Side chains at the interface of a nanobody and a Streptomyces protein

How does a binder grip a surface where aromatic rings sit among polar side chains, positive charges and open stretches of backbone? Covering nonpolar surface pays, but every polar group taken out of water needs a new partner. That is the problem posed by the helices and loops of our target, a peptidoglycan binding-like domain-containing protein from Streptomyces.

The target sequence: MNLLPARAAASAALTVSLLLGSAAAASAASAPAEPDLTGLSCGYDNRTPPPPVTLGAKGRTVMEARCLLTFWTGLQATEEEPRDVFGPDAESATRFFQEKRGLPGTGVVDAATWTELRHS

The starting nanobody: QVQLVESGGGVVQPGRSLRLSCAASGFTSSITLMGWYRQAPGKQRELVASISYRMGLTNYADSVKGRFTISRDNSKNTMYLQMNSLKPEDTAVYYCATTTVNRGAGTERDHWGQGTQVTVSS

A model of the two together, with the target as the first chain:
């Protein structure tokens, strides 16, 4: 599954996302987090580190991983792979991030990967 | 607010080149993805190329692979599209676009330039 072209092909919804504004923000009821260049956090899972995330995972920890991956790699949610699902797009973004940071390209958000995602 | 200004469009003959520029201003630190889209008359807007802001991950439409190159100069908050070997079917309005992520909520917002016309005709 291609990470970025799905945005254009699937994404008549992307223009709708502009119109709907922060509707998805309501689903992020956990503590607010603001990414910055030092000590990034999105607030969906504040553990240090959160549990490992692998293909097929779902839930708030996945939202944290995806939010950080969006910041670094431009990973986007789609109808097929929403914000709380760690699917092939998230796995591919993780491998790319790991390669760029000199980590093993496993596609699994392990403790070392969490550290790098949160470090500028 | 992110604001985007495109430049570099024009009329050229097939086989020639153009370089589009897109200058971003405003809250550019929230940008995660930058890209070029195009819309020909009677067609839907389509992705041409994108580049992730921080790590430079690129993606291209199949129809432009090998001919177009996206790049960025983050010191100037500017993105470029080098368009080589232009064909009449590349004729369209080209739009610069960015995606930003709102701090604390993770919501994505797209921002669009006004578009620049590219016409490839003999």
């Amino acid at each position: 599954m291609n990470l970025l072209p799905a945005r254009a092909a699937a994404s008549a919804a992307l223009t709708v996302s502009l119109l709907l504004g922060s509707a998805a923000a309501a689903s992020a009821a956990s503590a607010p987090a603001e990414p910055d260049l030092t000590g990034l956090s999105c607030g969906y899972d504040n553990r240090t580190p959160p549990p490992p995330v692998t293909l097929g995972a779902k839930g708030r920890t996945v939202m944290e991983a995806r939010c950080l991956l969006t910041f670094w790699t431009g990973l986007q949610a789609t109808e097929e792979e929403p914000r709380d699902v760690f699917g092939p797009d998230a796995e591919s973004a993780t491998r790319f991030f790991q390669e760029k940071r000199g980590l093993p390209g496993t596609g699994v958000v392990d403790a070392a990967t969490w550290t790098e995602l949160r470090h500028s | 607010q992110v604001q985007l200004v495109e430049s570099g469009g024009g009329v050229v003959q097939p086989g020639r080149s153009l370089r589009l520029s897109c200058a971003a201003s405003g809250f550019t630190s929230s940008i995660t993805l930058m890209g070029w889209y195009r819309q020909a008359p009677g067609k839907q807007r389509e992705l041409v190329a994108s580049i992730s802001y921080r790590m430079g991950l690129t993606n291209y439409a199949d129809s432009v692979k090998g001919r177009f190159t996206i790049s960025r100069d983050n010191s100037k908050n500017t993105m470029y599209l080098q368009m080589n070997s232009l064909k009449p079917e590349d004729t369209a309005v080209y739009y610069c676009a960015t995606t930003t992520v709102n701090r604390g909520a993770g919501t994505e917002r797209d921002h669009w330039g006004q578009g620049t016309q590219v016409t490839v005709s003999s």

All structures and outcomes here are computed predictions, untested by experiment. Numbering runs sequentially along each chain, without an antibody scheme. Mutations are always in the binder, and each variant is built on and compared with the running best, initially the starting nanobody.

Does binding survive Leu33Ser intact? No, it is predicted to weaken. Leu33, in CDR1, rests against the target's Gln76, whereas serine only grazes Gly74 and Gln76. The binder shifts and its Arg54 loses a hydrogen bond to the backbone of target Phe71, so leucine's bulk may help seat it.

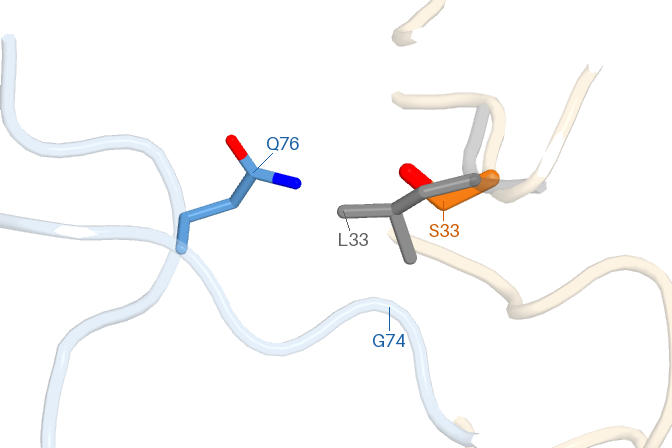
Leu33Ser, with the old side chain in gray, the new one in orange and target Gly74 and Gln76 in blue. The close-ups each come from a single predicted structure, whose polar contacts are dashed; the text follows the consensus of the predictions, so the two can differ.

What is your call on Leu33Tyr, Arg54Lys and Asn59Arg together: keep, cut or indifferent? Cut; predicted binding worsens. The original residues touch the target at Gln76, at Phe71 and Trp72, and at Leu4, respectively. The variant cannot be placed reliably, so its contacts cannot tell us which mutation is responsible.

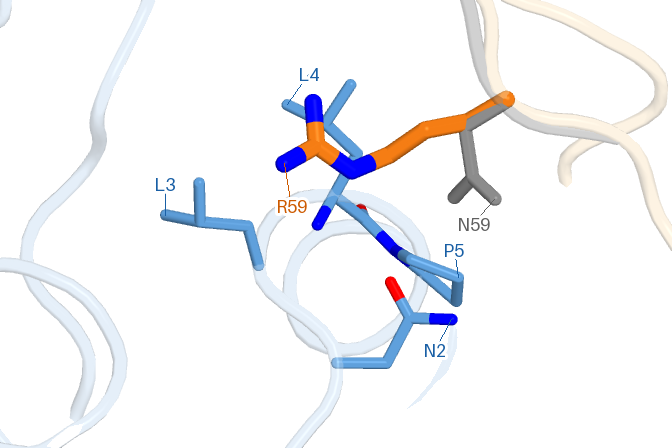
Asn59Arg, laid onto the earlier pose, near target Leu3, Leu4 and Pro5.

Can you tell whether Arg103Leu damages the interface? It does not; predicted binding improves greatly. Arg103, in CDR3, has no stable partner, while leucine settles against the target's Leu40 and Phe71, probably shielding them from water. As the binder shifts, its Thr32 gains contact with Phe71 and hydrogen bonds to the target backbone at Thr70 and Phe71. This variant becomes the running best.

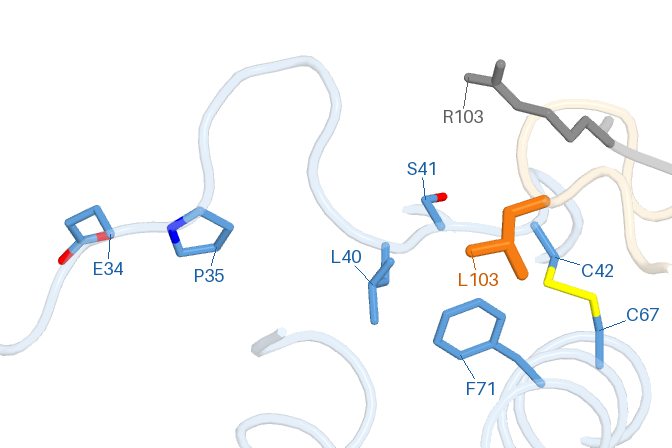
Arg103Leu with target Leu40, Cys42 and Phe71.

Should we worry about Leu103Thr? Yes, binding is predicted to worsen. Threonine keeps the target's Phe71 but exchanges Leu40 for Cys42, and the binder's Met55 slips off target Arg101. A shorter, more polar side chain probably covers this patch less well.

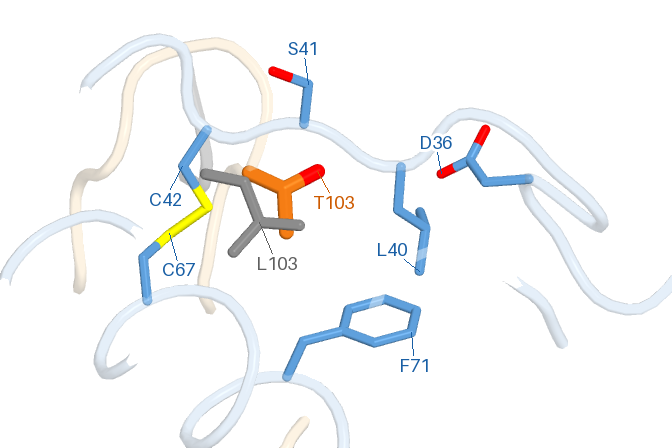
Leu103Thr with target Leu40, Cys42 and Phe71.

Does binding come through Leu57Tyr intact? No, it is expected to weaken. Either residue at this CDR2 position lies against the target's Phe96. The binder moves, but the contacts do not explain the loss.

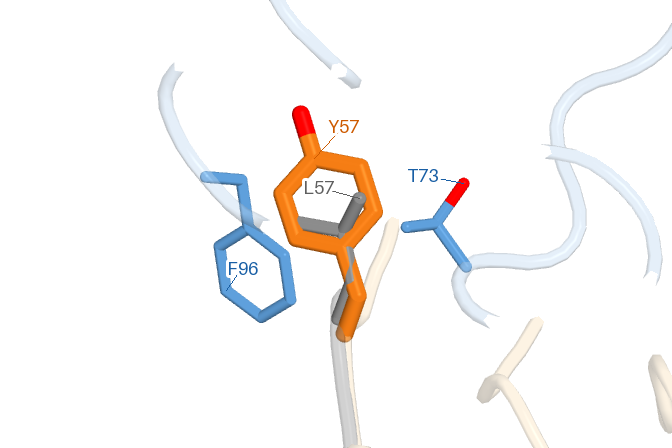
Leu57Tyr beside target Thr73 and Phe96.

Would you keep Leu103Lys, cut it, or be indifferent? Cut it; modelled binding is far worse. Lysine gives up the target's Leu40 and Phe71 and finds no lasting replacement. The binder's Thr32 and Gly106 also lose hydrogen bonds, although its Tyr37 reaches target Leu4. As with arginine, a charged tip seems ill suited to this nonpolar patch.

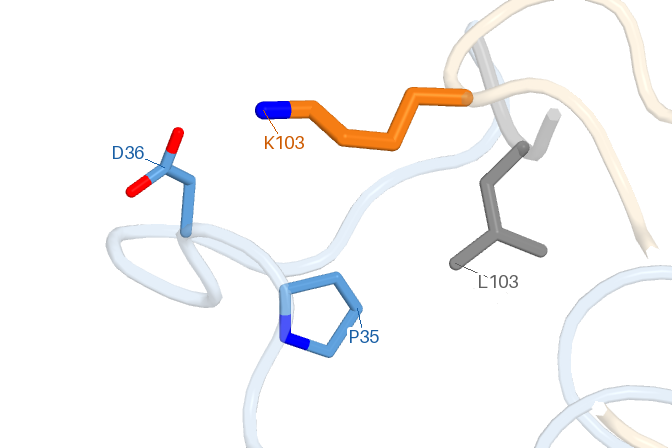
Leu103Lys with target Pro35 and Asp36.

Do Arg54Val, Gly104Ile and Ala105Trp together damage the interface? Yes, predicted binding suffers badly. Val54 still touches the target's Phe71 and Trp72, but its side chain cannot make arginine's hydrogen bond. Ile104 only brushes the target, while Trp105 gains a backbone hydrogen bond to target Tyr44. The binder's Thr32 loses its hydrogen bonds too, and no single mutation can be blamed.

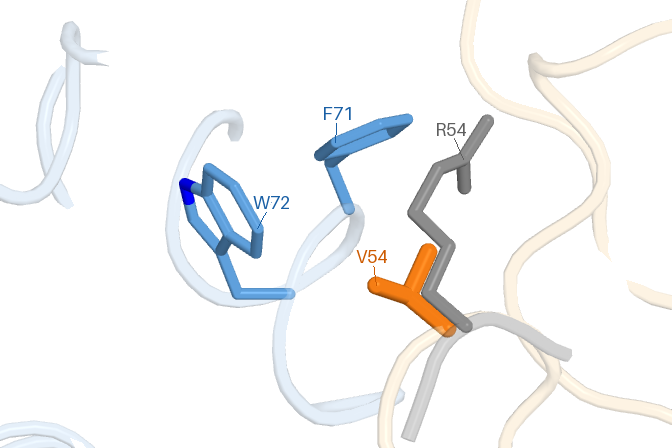
Arg54Val beside target Phe71 and Trp72.

Is there cause for concern in Met55Leu, Leu57Val and Leu103Val? Yes, binding is predicted to fall sharply. In the running best, Met55 spans the target's Trp72, Phe96, Phe97, Lys100 and Arg101, while Leu57 and Leu103 cover nonpolar surface. Shortening all three may cost reach, but without a trustworthy pose that remains a guess.

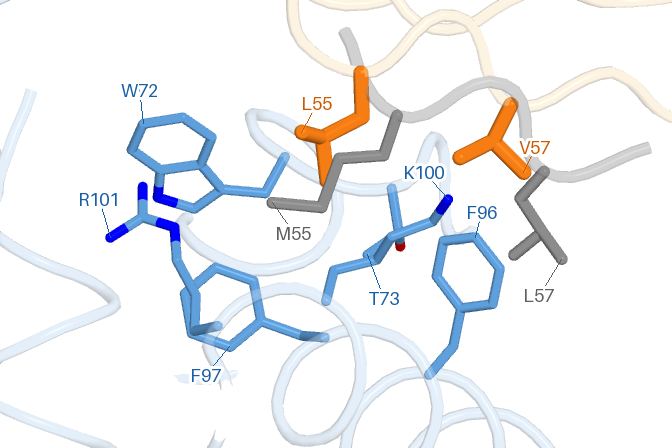
Met55Leu and Leu57Val with target Trp72, Phe96, Phe97 and Lys100.

Does binding withstand Thr32Arg, Leu33Ile and Ser52Arg? No, it is predicted to weaken greatly. The original residues fit against the target from Thr70 to Gln76, and no dependable pose emerges for their replacements. Long arginines may crowd places that held small side chains, though the mutations are not tested separately.

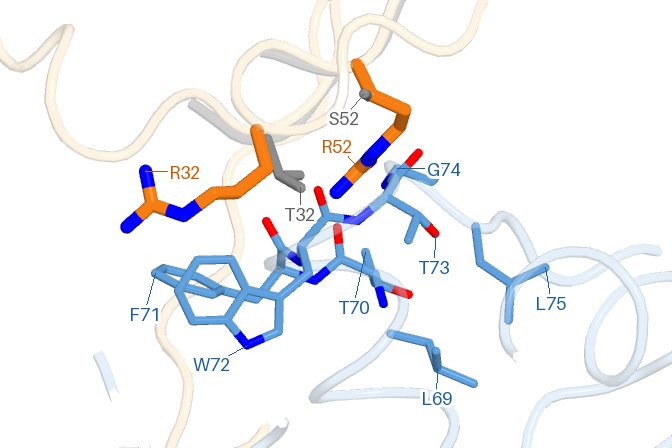
Thr32Arg and Ser52Arg, laid onto the earlier pose, near target Thr70, Phe71 and Thr73.

What about Ser52Asn: keep, cut or indifferent? Cut; expected binding drops steeply. Ser52, in CDR2, sits against the target's Thr73. Asparagine is also polar but somewhat larger, which suggests that space is tight, although the variant's placement is too uncertain to confirm it.

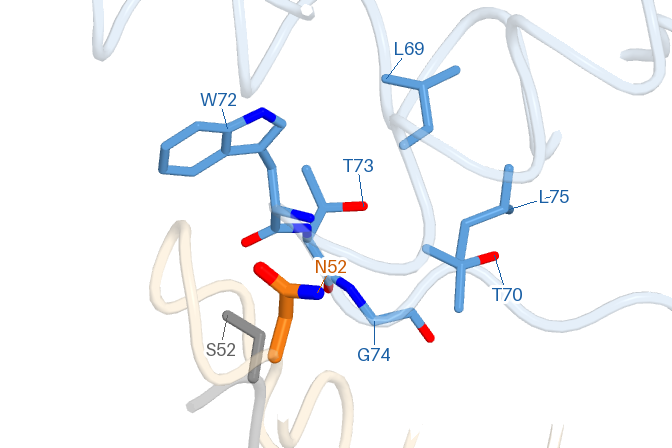
Ser52Asn, laid onto the earlier pose, near target Trp72, Thr73 and Gly74.

Would you say Met55Phe harms the interface? Yes, predicted binding suffers. The ring retains the target's Trp72, Phe96, Phe97 and Lys100 but misses Arg101, and the binder's Thr32 loses its hydrogen bond to target Phe71. Even among aromatic neighbours, flexible methionine may follow the surface better than a rigid ring.

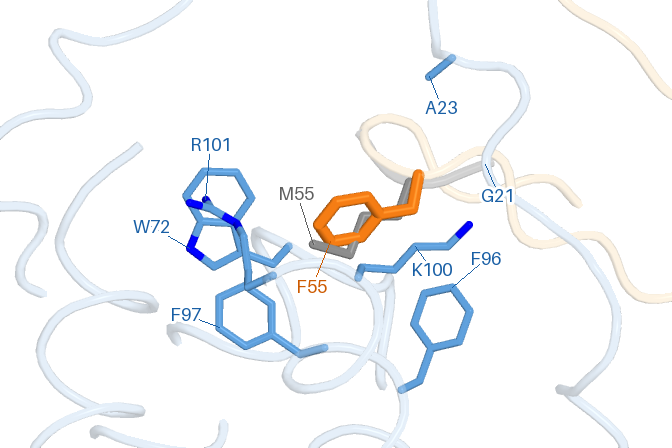
Met55Phe with target Trp72, Phe96, Phe97, Lys100 and Arg101.

Should Thr32Phe make us uneasy? Yes, modelled binding is much weaker. Phenylalanine adds contacts with the target's Cys42 and Cys67, but lacks a hydroxyl, and the hydrogen bonds to the backbone of Thr70 and Phe71 disappear. The binder's Arg54 and Glu108 also lose hydrogen bonds as it shifts. The extra packing apparently cannot repay these losses.

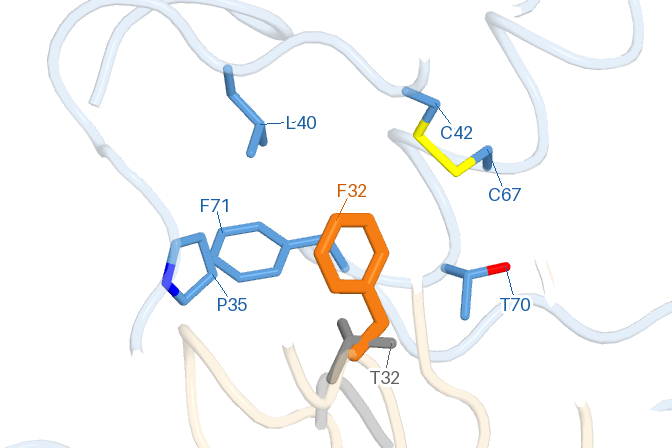
Thr32Phe with target Cys42, Cys67, Thr70 and Phe71.

Does binding survive Arg54Tyr, Leu103Phe and Gly106Trp intact? Yes, and it is predicted to improve. Tyr54 gives up arginine's hydrogen bond but stays against the target's Phe71 and Trp72. Phe103 keeps the target's Leu40 and Phe71 and adds Ser41 and Cys42. Where Gly106 made a backbone hydrogen bond to target Tyr44, tryptophan lies across Cys42, Tyr44, Cys67 and Thr70 and bonds to Cys42 backbone to backbone.

Elsewhere, the binder's Ser30 reaches target Phe71, while its Val101 and Glu108 let go of Thr70. The broad rings probably bury more surface, though the credit belongs to the set. All three are carried forward in the new running best.

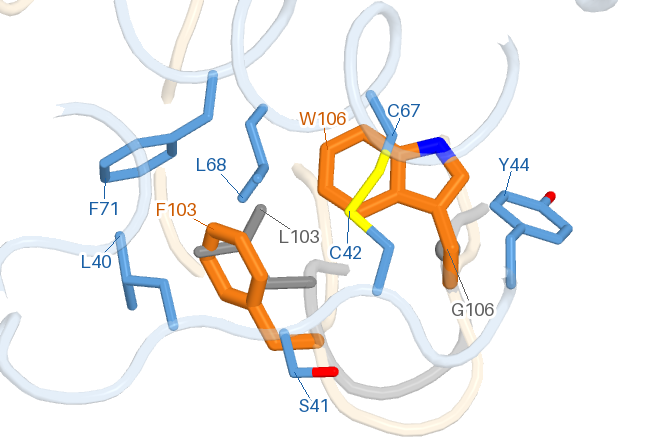
Leu103Phe and Gly106Trp with target Leu40, Cys42, Tyr44, Cys67 and Phe71.

How would you call Tyr54Arg, Trp106Gly and Arg109Tyr: keep, cut or indifferent? Cut; computed binding worsens. Arg54 still meets the target's Phe71 and Trp72, and neither residue at 109 holds a contact. Gly106 makes backbone hydrogen bonds to target Cys42 and Tyr44, but tryptophan's packing is gone, which may be part of the cost.

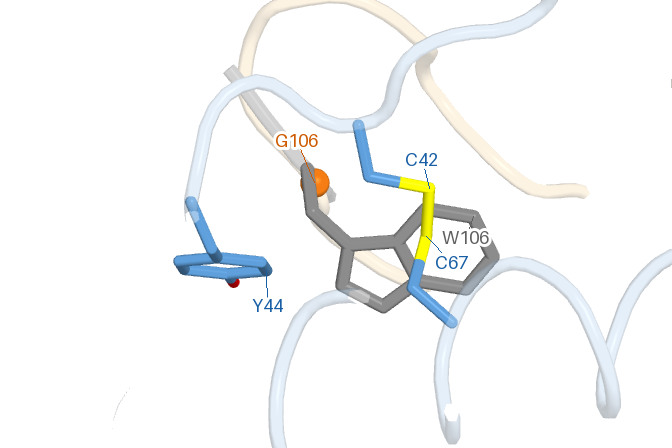
Trp106Gly with target Cys42, Tyr44 and Cys67.

Can you judge whether Thr32Ala, Phe103Leu and Arg109Tyr damage the interface? They do, severely, in the prediction. Ala32 touches the target's Thr70 without threonine's hydrogen bonds, and Leu103 holds only Phe71. Tyr109 picks up target Ala8, seemingly too little to offset the looser fit of both loops.

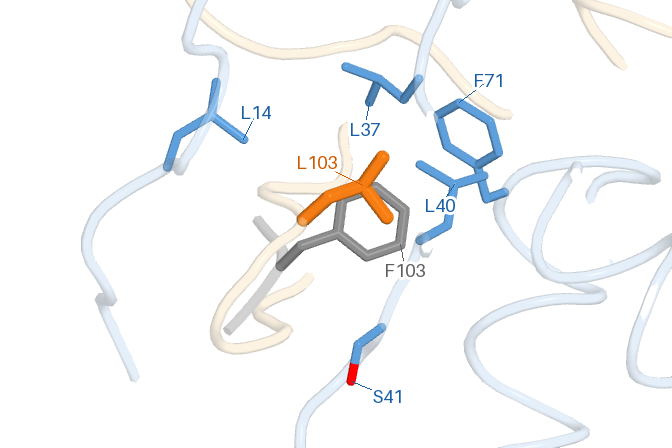
Phe103Leu with target Leu40, Ser41 and Phe71.

Need we worry about Tyr54Arg alone? Yes, binding is expected to weaken. Both side chains touch the target's Phe71 and Trp72, but with arginine the binder shifts: its Ser30 leaves Phe71, and its Gly104 and Trp106 lose backbone hydrogen bonds to target Ser41 and Cys42. A new salt bridge from binder Asp110 to target Arg7 does not compensate. Tyrosine thus contributes in its own right, perhaps by steadying the pose.

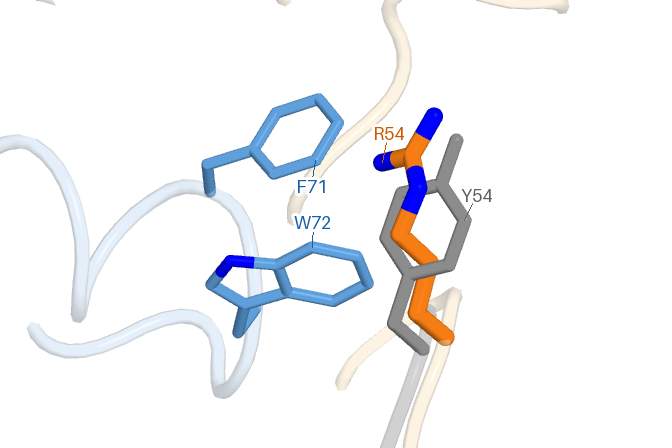
Tyr54Arg beside target Phe71 and Trp72.

Does binding hold up under Thr32Ala, Tyr54Arg and Arg109Tyr? No, it is predicted to decline. Ala32 stays against the target's Thr70 and Phe71 without hydrogen bonding, Arg54 keeps tyrosine's aromatic neighbours, and Tyr109 has no regular partner. The same mutations at 32 and 109 cost more alongside Phe103Leu, hinting that in this background the ring at 103 matters more than the one at 54.

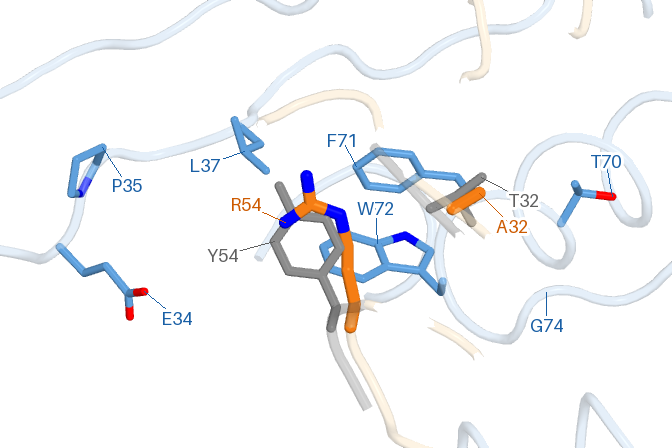
Thr32Ala and Tyr54Arg with target Thr70, Phe71 and Trp72.

Do we keep Met55Ser, Ala105Thr and Trp106Gly, cut them, or shrug? Cut them; predicted binding worsens. Ser55 trades methionine's broad packing for a hydrogen bond to the backbone of target Trp72. Thr105, like alanine, only skims target Cys42, and Gly106 keeps just the backbone bond to it. The binder adopts a different pose, plausibly because two nonpolar anchors vanish together.

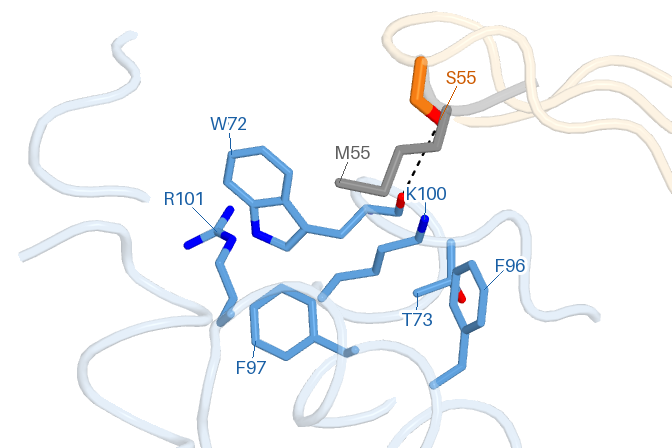
Met55Ser with target Trp72, Phe96, Phe97 and Lys100.

The best design overall therefore differs from the start by Arg54Tyr, Arg103Phe and Gly106Trp. It is predicted to bind far better, and its interface is modelled with confidence.

Its sequence: QVQLVESGGGVVQPGRSLRLSCAASGFTSSITLMGWYRQAPGKQRELVASISYYMGLTNYADSVKGRFTISRDNSKNTMYLQMNSLKPEDTAVYYCATTTVNFGAWTERDHWGQGTQVTVSS

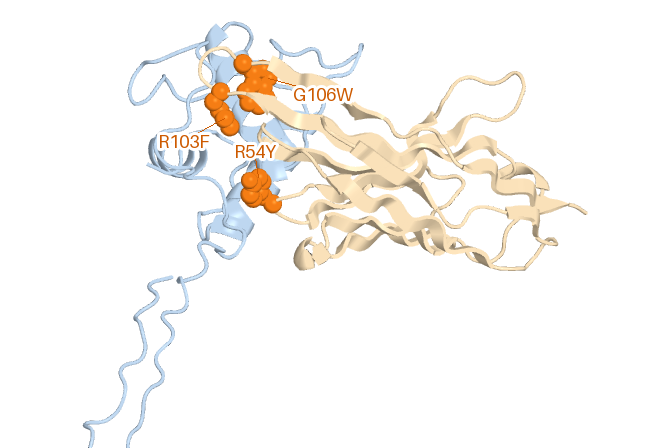
The whole final complex, with the target in pale blue, the binder in pale orange and the side chains that differ from the start as orange spheres.

So what does this target want from a binder? The predictions favor nonpolar cover around its Phe71 and Trp72, combined with hydrogen bonds to its backbone. The clearest case is binder position 103, which needs a sizeable hydrophobic side chain against target Leu40 and Phe71: leucine serves, and the best design uses phenylalanine. Tyrosine is preferred to arginine at 54. Tryptophan at 106 covers the target's Cys42, Tyr44 and Cys67, although its share is never isolated.

The predictions also favor keeping a hydrogen-bonding threonine at 32, a small serine at 52, a flexible methionine at 55 and leucines at 33 and 57. They argue against positive charge or a small polar residue at 103, against shrinking 33 to serine, and against extra bulk at 32, 52, 55 or 57. An added ring seems to pay only where it fits without disturbing the rest of the interface.